Client: The target is cytidine deaminase: MLCRKAEEALENAYCPYSKYRVGAAVMTGSGKVYTGCNIENSSYGASNCGERTAVFNAVSSGERNLTAIAVFTDIGNPPPFPCGICRQVLSEFCGGDTPVIVFDGEKSVYNLTLEELLPYSFELKSES

The starting nanobody is: QVQLVESGGGLVQPGGSLRLSCAASGFTIEDNLMTWVRQAPGKGPEWIADIILDHRTNRDDSTKGRFTISRDNAKNTLYLQMTSLKPEDTALYYCTALVFGLDEYEGPRTYRGPGTQVTVSS

Predicted structure:
Amino acid sequence: MLCRKAEEALENAYCPYSKYRVGAAVMTGSGKVYTGCNIENSSYGASNCGERTAVFNAVSSGERNLTAIAVFTDIGNPPPFPCGICRQVLSEFCGGDTPVIVFDGEKSVYNLTLEELLPYSFELKSES
Amino acid sequence: QVQLVESGGGLVQPGGSLRLSCAASGFTIEDNLMTWVRQAPGKGPEWIADIILDHRTNRDDSTKGRFTISRDNAKNTLYLQMTSLKPEDTALYYCTALVFGLDEYEGPRTYRGPGTQVTVSS
Repeated sequence: MLCRKAEEALENAYCPYSKYRVGAAVMTGSGKVYTGCNIENSSYGASNCGERTAVFNAVSSGERNLTAIAVFTDIGNPPPFPCGICRQVLSEFCGGDTPVIVFDGEKSVYNLTLEELLPYSFELKSES
Repeated sequence: QVQLVESGGGLVQPGGSLRLSCAASGFTIEDNLMTWVRQAPGKGPEWIADIILDHRTNRDDSTKGRFTISRDNAKNTLYLQMTSLKPEDTALYYCTALVFGLDEYEGPRTYRGPGTQVTVSS
């Protein structure tokens, strides 16, 4: 249900400035799933990405360990790979072997781990 | 109990086609990440393609355009359609599953089937 929950969460995205909707879901060590969507602000620094929203919901509910992450956009390009700040936030609560599933509106899926994201630049290196 | 059982392998001539199946039980494959992997003797595993929900990606450049991952949710069965087979495609093919939410006690678990042999030879 993790990825289906990320898809559902996207419907609540507040992104009037970018028009780039992101839904996210995190699974915790208790087996529960928490969701989030991007919440933009006219002040760029106040915007919050979908995966951070999901983490904050989980942690504010008492969870501390994340065991899987899913991030979805209904737009084709670019895929919603977590940015550096979001990767840092995720790494506070889970290890490098944690699965990160990224999927997009072009019906593609990227099966990664947090460690695979951390050493890479923001751009995906896969052949298009 | 989670179980994955592959079938459909065998001997085929170069240029031929095969459809591999991976029958799953103990979880719903649509909601979980399913993957085809192959391993030739003396070589490391090669991840071919992934599917979850209606999203898929072929990871392996050597099989792009020739191999297609799919599934039948009603039969809870994963498929790999292989075309234009080459001798270098000879390997043990197996499916894996990253299963979310199967057990209330812990996070996701990875399962693997025993595999089905594909041999491409003239």

How does it sit?

Consultant: Every structure and outcome here is computed, with nothing measured experimentally. Numbering is sequential along each chain, not by an antibody scheme.

In CDR1, E30 and D31 form salt bridges with target R4, and L33 rests against target N111. CDR2 follows the target strand from K107 to N111 and reaches the helix bearing C3 and R4. In CDR3, L98, F100 and P108 cover target P99, L2, M27, A68 and T67.

Client: What does the first round, L53I, do?

Consultant: The ranking is essentially unchanged, so L53 stays. Either side chain at this CDR2 position lies against target C3 and R4.

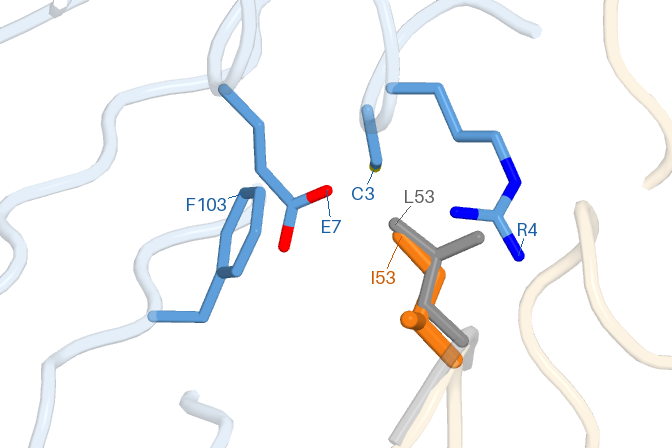
L53I near target C3 and R4, with the old side chain gray, the new one orange and target residues blue. These views use one predicted model apiece and draw its polar contacts as dashes; the text follows the consensus of the predictions, so the two can differ.

Client: And E30D/E106P?

Consultant: The predicted effect is positive, and this becomes the working design. The shorter D30 keeps the salt bridge to target R4. In CDR3, E106 only grazes target G29, while proline also brushes M27, S30 and G31. Proline may steady the loop, but neither replacement is tested alone.

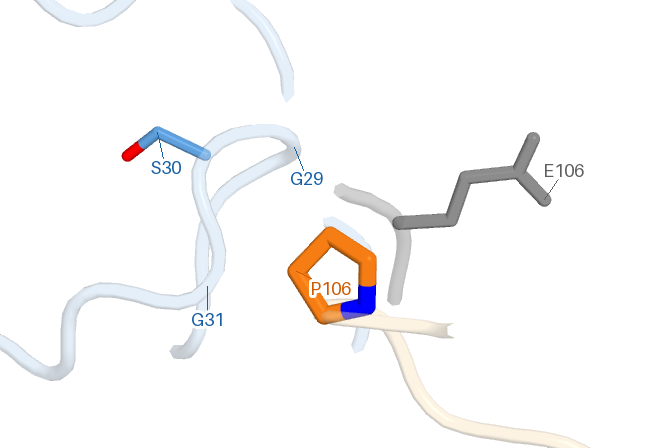
E106P beside target G29, S30 and G31.

Client: What about H55M, in CDR2?

Consultant: It brings a large predicted loss. Histidine nestles against target F103, K107, S108 and V109 and hydrogen-bonds to the D104 backbone. With methionine, the binder cannot be placed reliably, so a flexible, nonpolar chain seems a poor substitute for that polar ring.

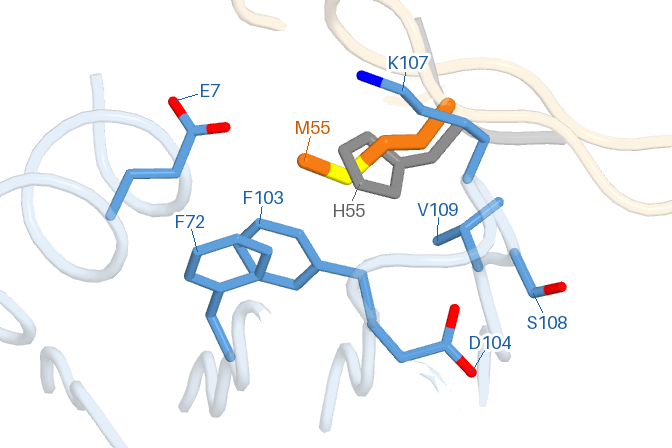
H55M among target F103, D104, K107 and V109.

Client: How does I51R/L53M fare?

Consultant: It ranks far lower. Beforehand, binder I51 only skims target V109, and L53 meets the target helix. The variant has no dependable pose, so contacts cannot tell us which replacement is responsible.

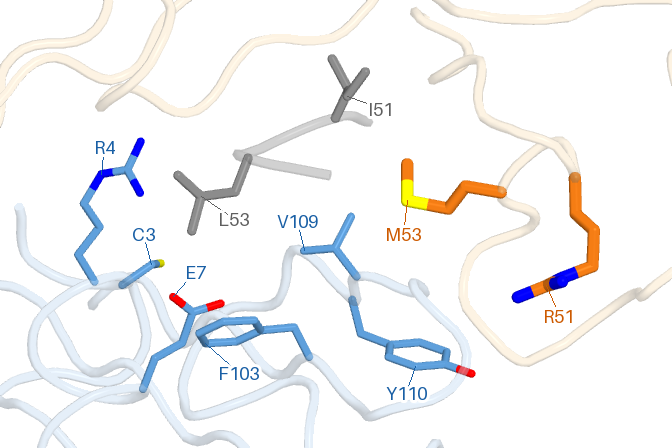
I51R/L53M laid onto the earlier pose, near target C3, R4 and V109.

Client: What happens with D50N?

Consultant: The predicted effect is strongly negative. In CDR2, aspartate hydrogen-bonds to target N111, whereas asparagine makes only glancing contact with N111 and V109. Binder R59 also loses its hydrogen bond to the N111 backbone. The two side chains are similar in size, so the charged carboxylate probably matters.

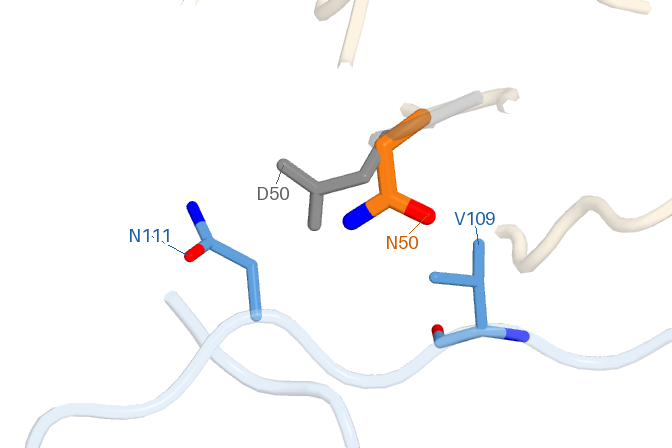
D50N beside target V109 and N111.

Client: And I52L?

Consultant: That ranks far lower. Leucine keeps isoleucine's contacts with target C3 and V109 and adds F103, but binder L53 comes off target R4, and binder R59 loses its backbone bond. Moving the side-chain branch may shift CDR2, at a cost that outweighs relieving binder D54's like-charge approach to target E7.

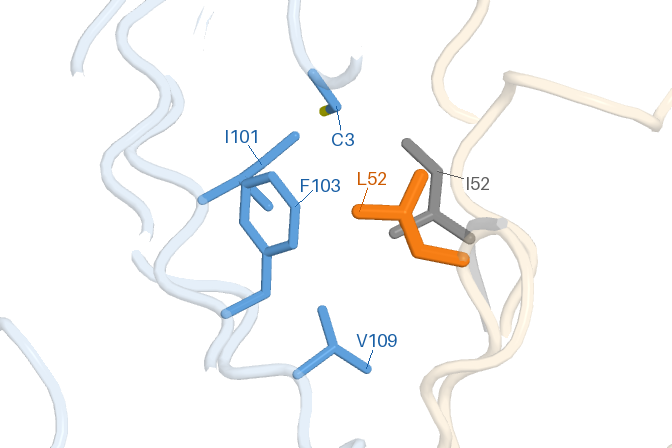
I52L among target C3, F103 and V109.

Client: What does D30E/H55E give?

Consultant: A large predicted loss, with no trustworthy pose. E30 already pairs with target R4 in the starting design, so suspicion falls on E55, which removes the ring and would put negative charge near target E7 and D104.

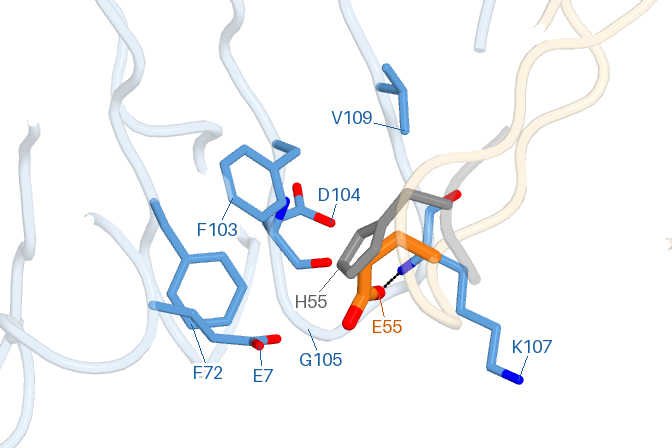
H55E near target E7, F103 and D104.

Client: And D30E/H55Y?

Consultant: This ranks higher, and both replacements enter the working design. E30 maintains the bridge to target R4. Tyrosine gives up histidine's bond to the target D104 backbone, but hydrogen-bonds to E7 and reaches F72 while still touching F103, K107 and V109. Binder D54 loses both its salt bridge with target K107 and its closeness to E7. Only position 55 differs from the previous round, suggesting that a longer ring with a polar tip suits this site.

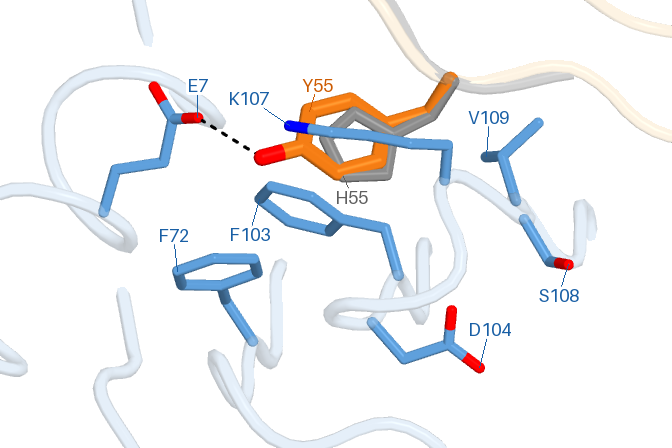
H55Y among target E7, F72, F103 and V109.

Client: What about R59S/L98V?

Consultant: The predicted effect is negative. Both shorter side chains lose steady contact: position 59 with the target N111 backbone, and position 98 with target P99. Binder F100 picks up target I101, apparently without compensating. Either shortening could be the cause.

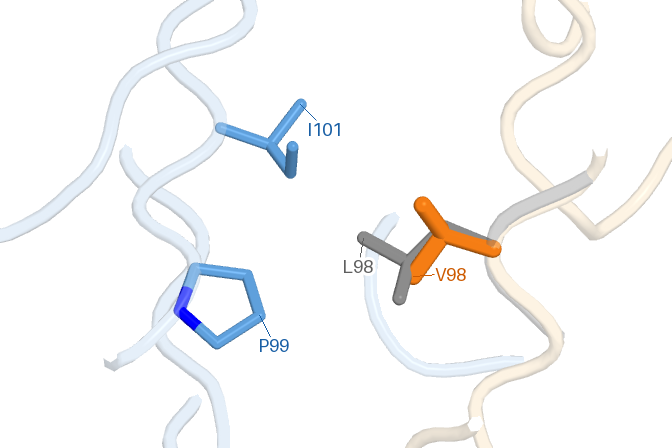
L98V near target P99 and I101.

Client: How does M34L/R56K compare?

Consultant: It ranks about level and is not kept. Position 34 in CDR1 has no steady target contact either way. Position 56 bonds to target K107 backbone to backbone, which lysine does too. Added contacts from binder F100 to target M27 and I101 bring no evident benefit.

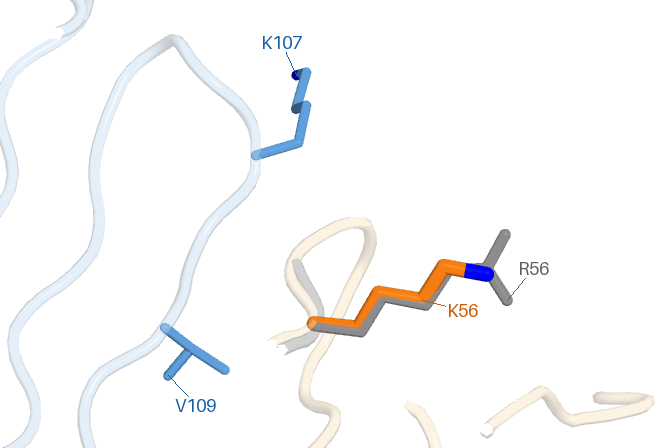
R56K alongside target K107 and V109.

Client: And L33K/Y55M?

Consultant: The predicted loss is large, and no reliable pose emerges. Lysine puts a charge where leucine lies against target I101 and N111, while methionine removes tyrosine's ring and its hydroxyl for target E7. Methionine already fares badly at 55 alone, so lysine's share is unclear.

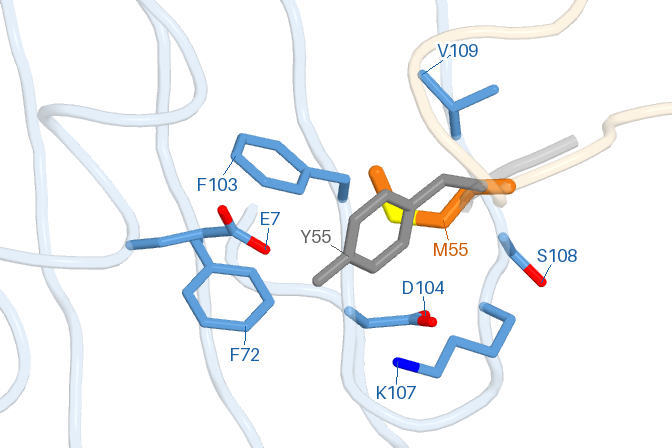
Y55M laid onto the earlier pose, near target E7, F72 and F103.

Client: What comes of L33K/D50G?

Consultant: It ranks far lower, again without a credible placement. Both original residues contact target N111, and glycine has no side chain to supply D50's hydrogen bond. Disruption of that patch is plausible, though the two effects cannot be separated.

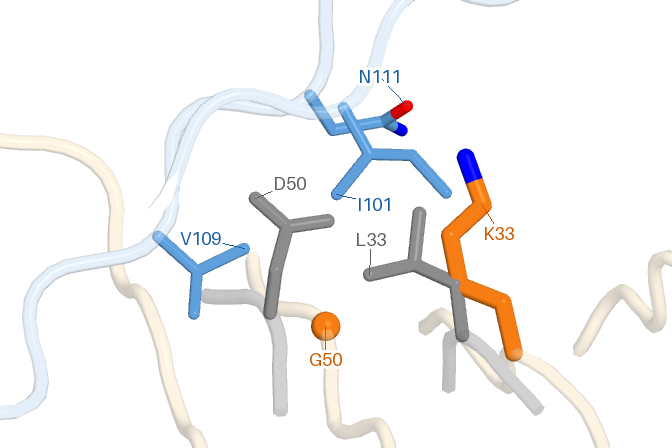
L33K/D50G near target I101, V109 and N111.

Client: What does T57M do?

Consultant: It gives a predicted gain and joins the working design. Threonine's hydrogen bond to the target V109 backbone gives way to methionine packing against V109 and Y110, while binder R56 adds a backbone bond to V109. CDR2 seems to gain nonpolar contact while still satisfying the strand's backbone.

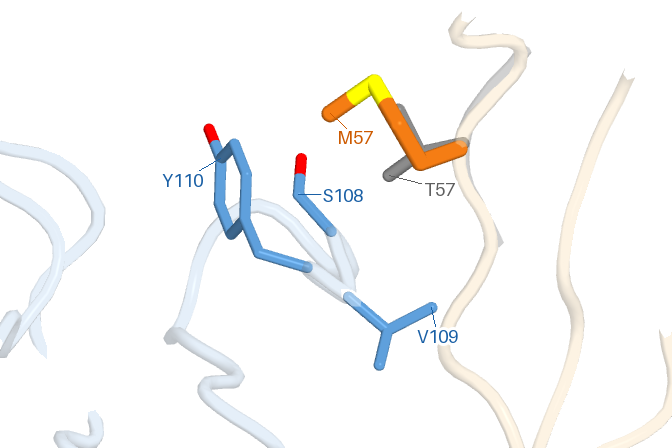
T57M beside target S108, V109 and Y110.

Client: And Y55R/R56S?

Consultant: The predicted effect is strongly negative. Arginine retains most of tyrosine's neighbours, forms a salt bridge with target E7 and bonds to the D104 backbone. However, S56 lacks the backbone bond to target V109, and binder D54 again sits near target E7 while bridging to K107. New salt bridges are no guarantee of a higher rank.

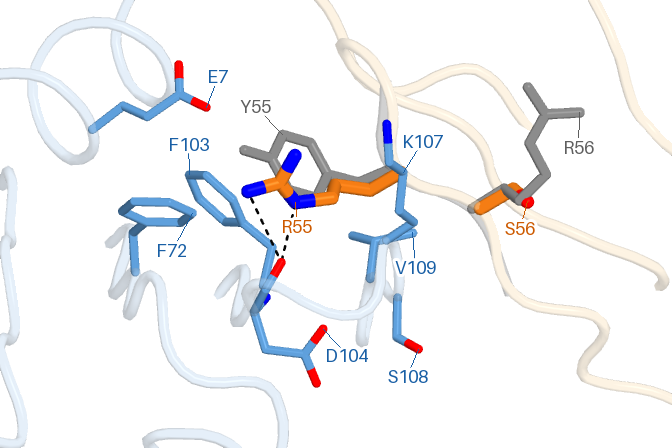
Y55R/R56S among target E7, D104, K107 and V109.

Client: How about D31E/G107P?

Consultant: There is no appreciable predicted change, so neither is kept. E31 preserves the bridge to target R4, packs against it and adds a bond to the M1 backbone. In CDR3, position 107 trades faint contact with target M27 and T67 for G29, and binder P108 gains target M27. These extra contacts leave the tie unexplained.

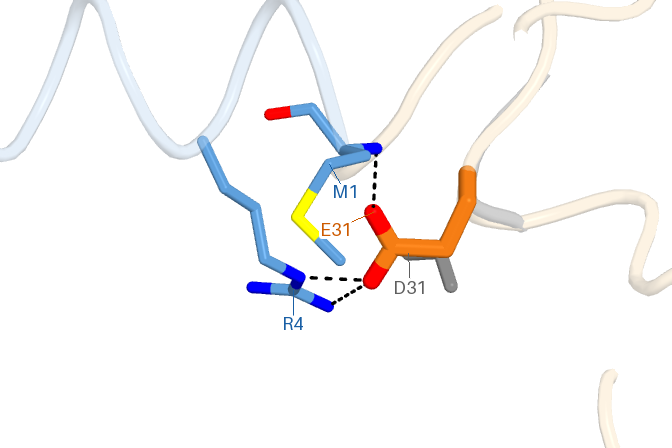
D31E beside target M1 and R4.

Client: And E30D/R56S?

Consultant: It ranks about the same, leaving the working design as it is. D30 still pairs with target R4, and serine keeps both backbone bonds to target K107 and V109. That tolerance points to arginine at 55 as the likelier problem in Y55R/R56S.

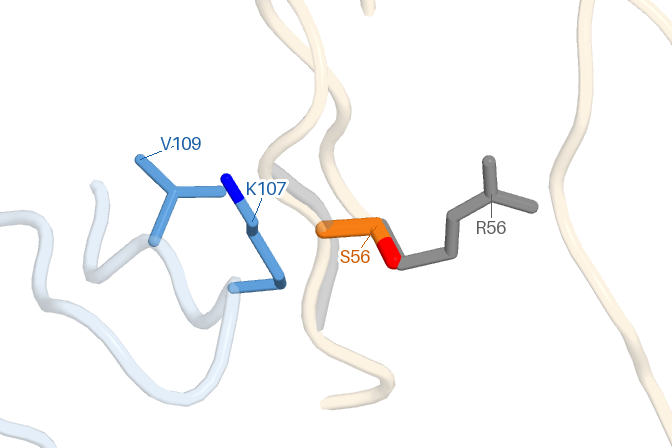
R56S alongside target K107 and V109.

Client: What does T35S/L53Y give?

Consultant: A predicted loss. Position 35 in CDR1 hardly reaches target N111 either way. Tyrosine at 53 stays on target R4 and bonds to the M1 backbone, but leaves C3. Binder E30 loses its salt bridge and Y55 its packing on target E7, although binder D54 regains target K107. The bulky ring may displace its neighbours.

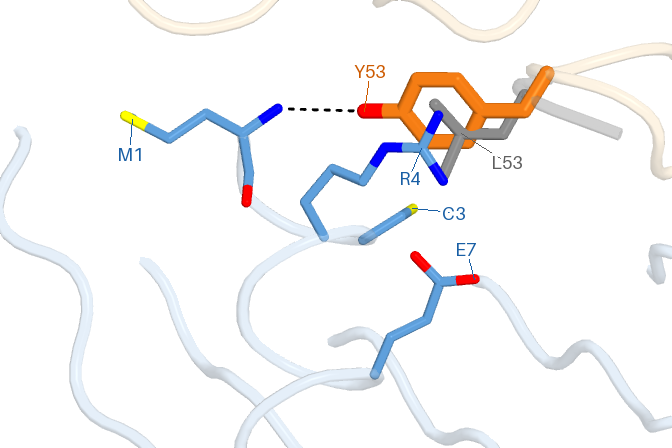
L53Y near target M1, C3, R4 and E7.

Client: And P108F?

Consultant: It ranks far lower. Phenylalanine keeps proline's contact with target T67 and adds P99, so contacts do not explain the drop. Proline's rigidity may help shape CDR3.

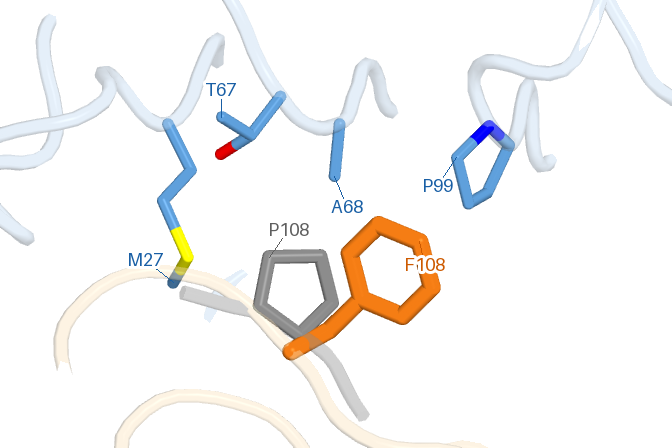
P108F near target T67 and P99.

Client: Which design ranks highest overall?

Consultant: The one carrying H55Y/T57M/E106P, which ranks far above the start and has a confidently predicted interface: QVQLVESGGGLVQPGGSLRLSCAASGFTIEDNLMTWVRQAPGKGPEWIADIILDYRMNRDDSTKGRFTISRDNAKNTLYLQMTSLKPEDTALYYCTALVFGLDEYPGPRTYRGPGTQVTVSS

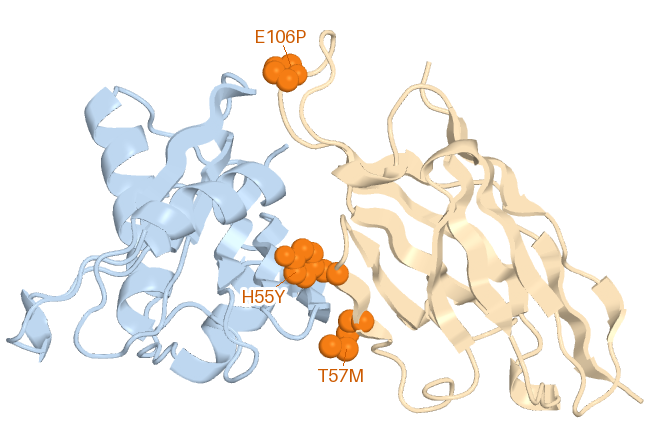
The whole final complex, with the target pale blue, the binder pale orange and side chains that differ from the start as orange spheres.

Client: What does this target want from a binder?

Consultant: The predictions favor an interface centred on CDR2: tyrosine at 55 reaching target E7, F72 and F103, methionine at 57 on V109 and Y110, and aspartate at 50 bonding to N111. They prefer isoleucine at 52, and leucine or isoleucine at 53. Position 56 works through its backbone and appears tolerant.

Around that core, either acidic residue serves at binder 30 and 31, facing target R4. The best design also retains L33, R59, L98, F100 and P108, and has proline at 106, though of these only 108 is tested alone.

The predictions argue against methionine or charged residues at 55, asparagine at 50, leucine at 52 and phenylalanine at 108. Paired replacements also caution, less decisively, against lysine at 33, a bulky ring at 53, and shortening 59 and 98 together.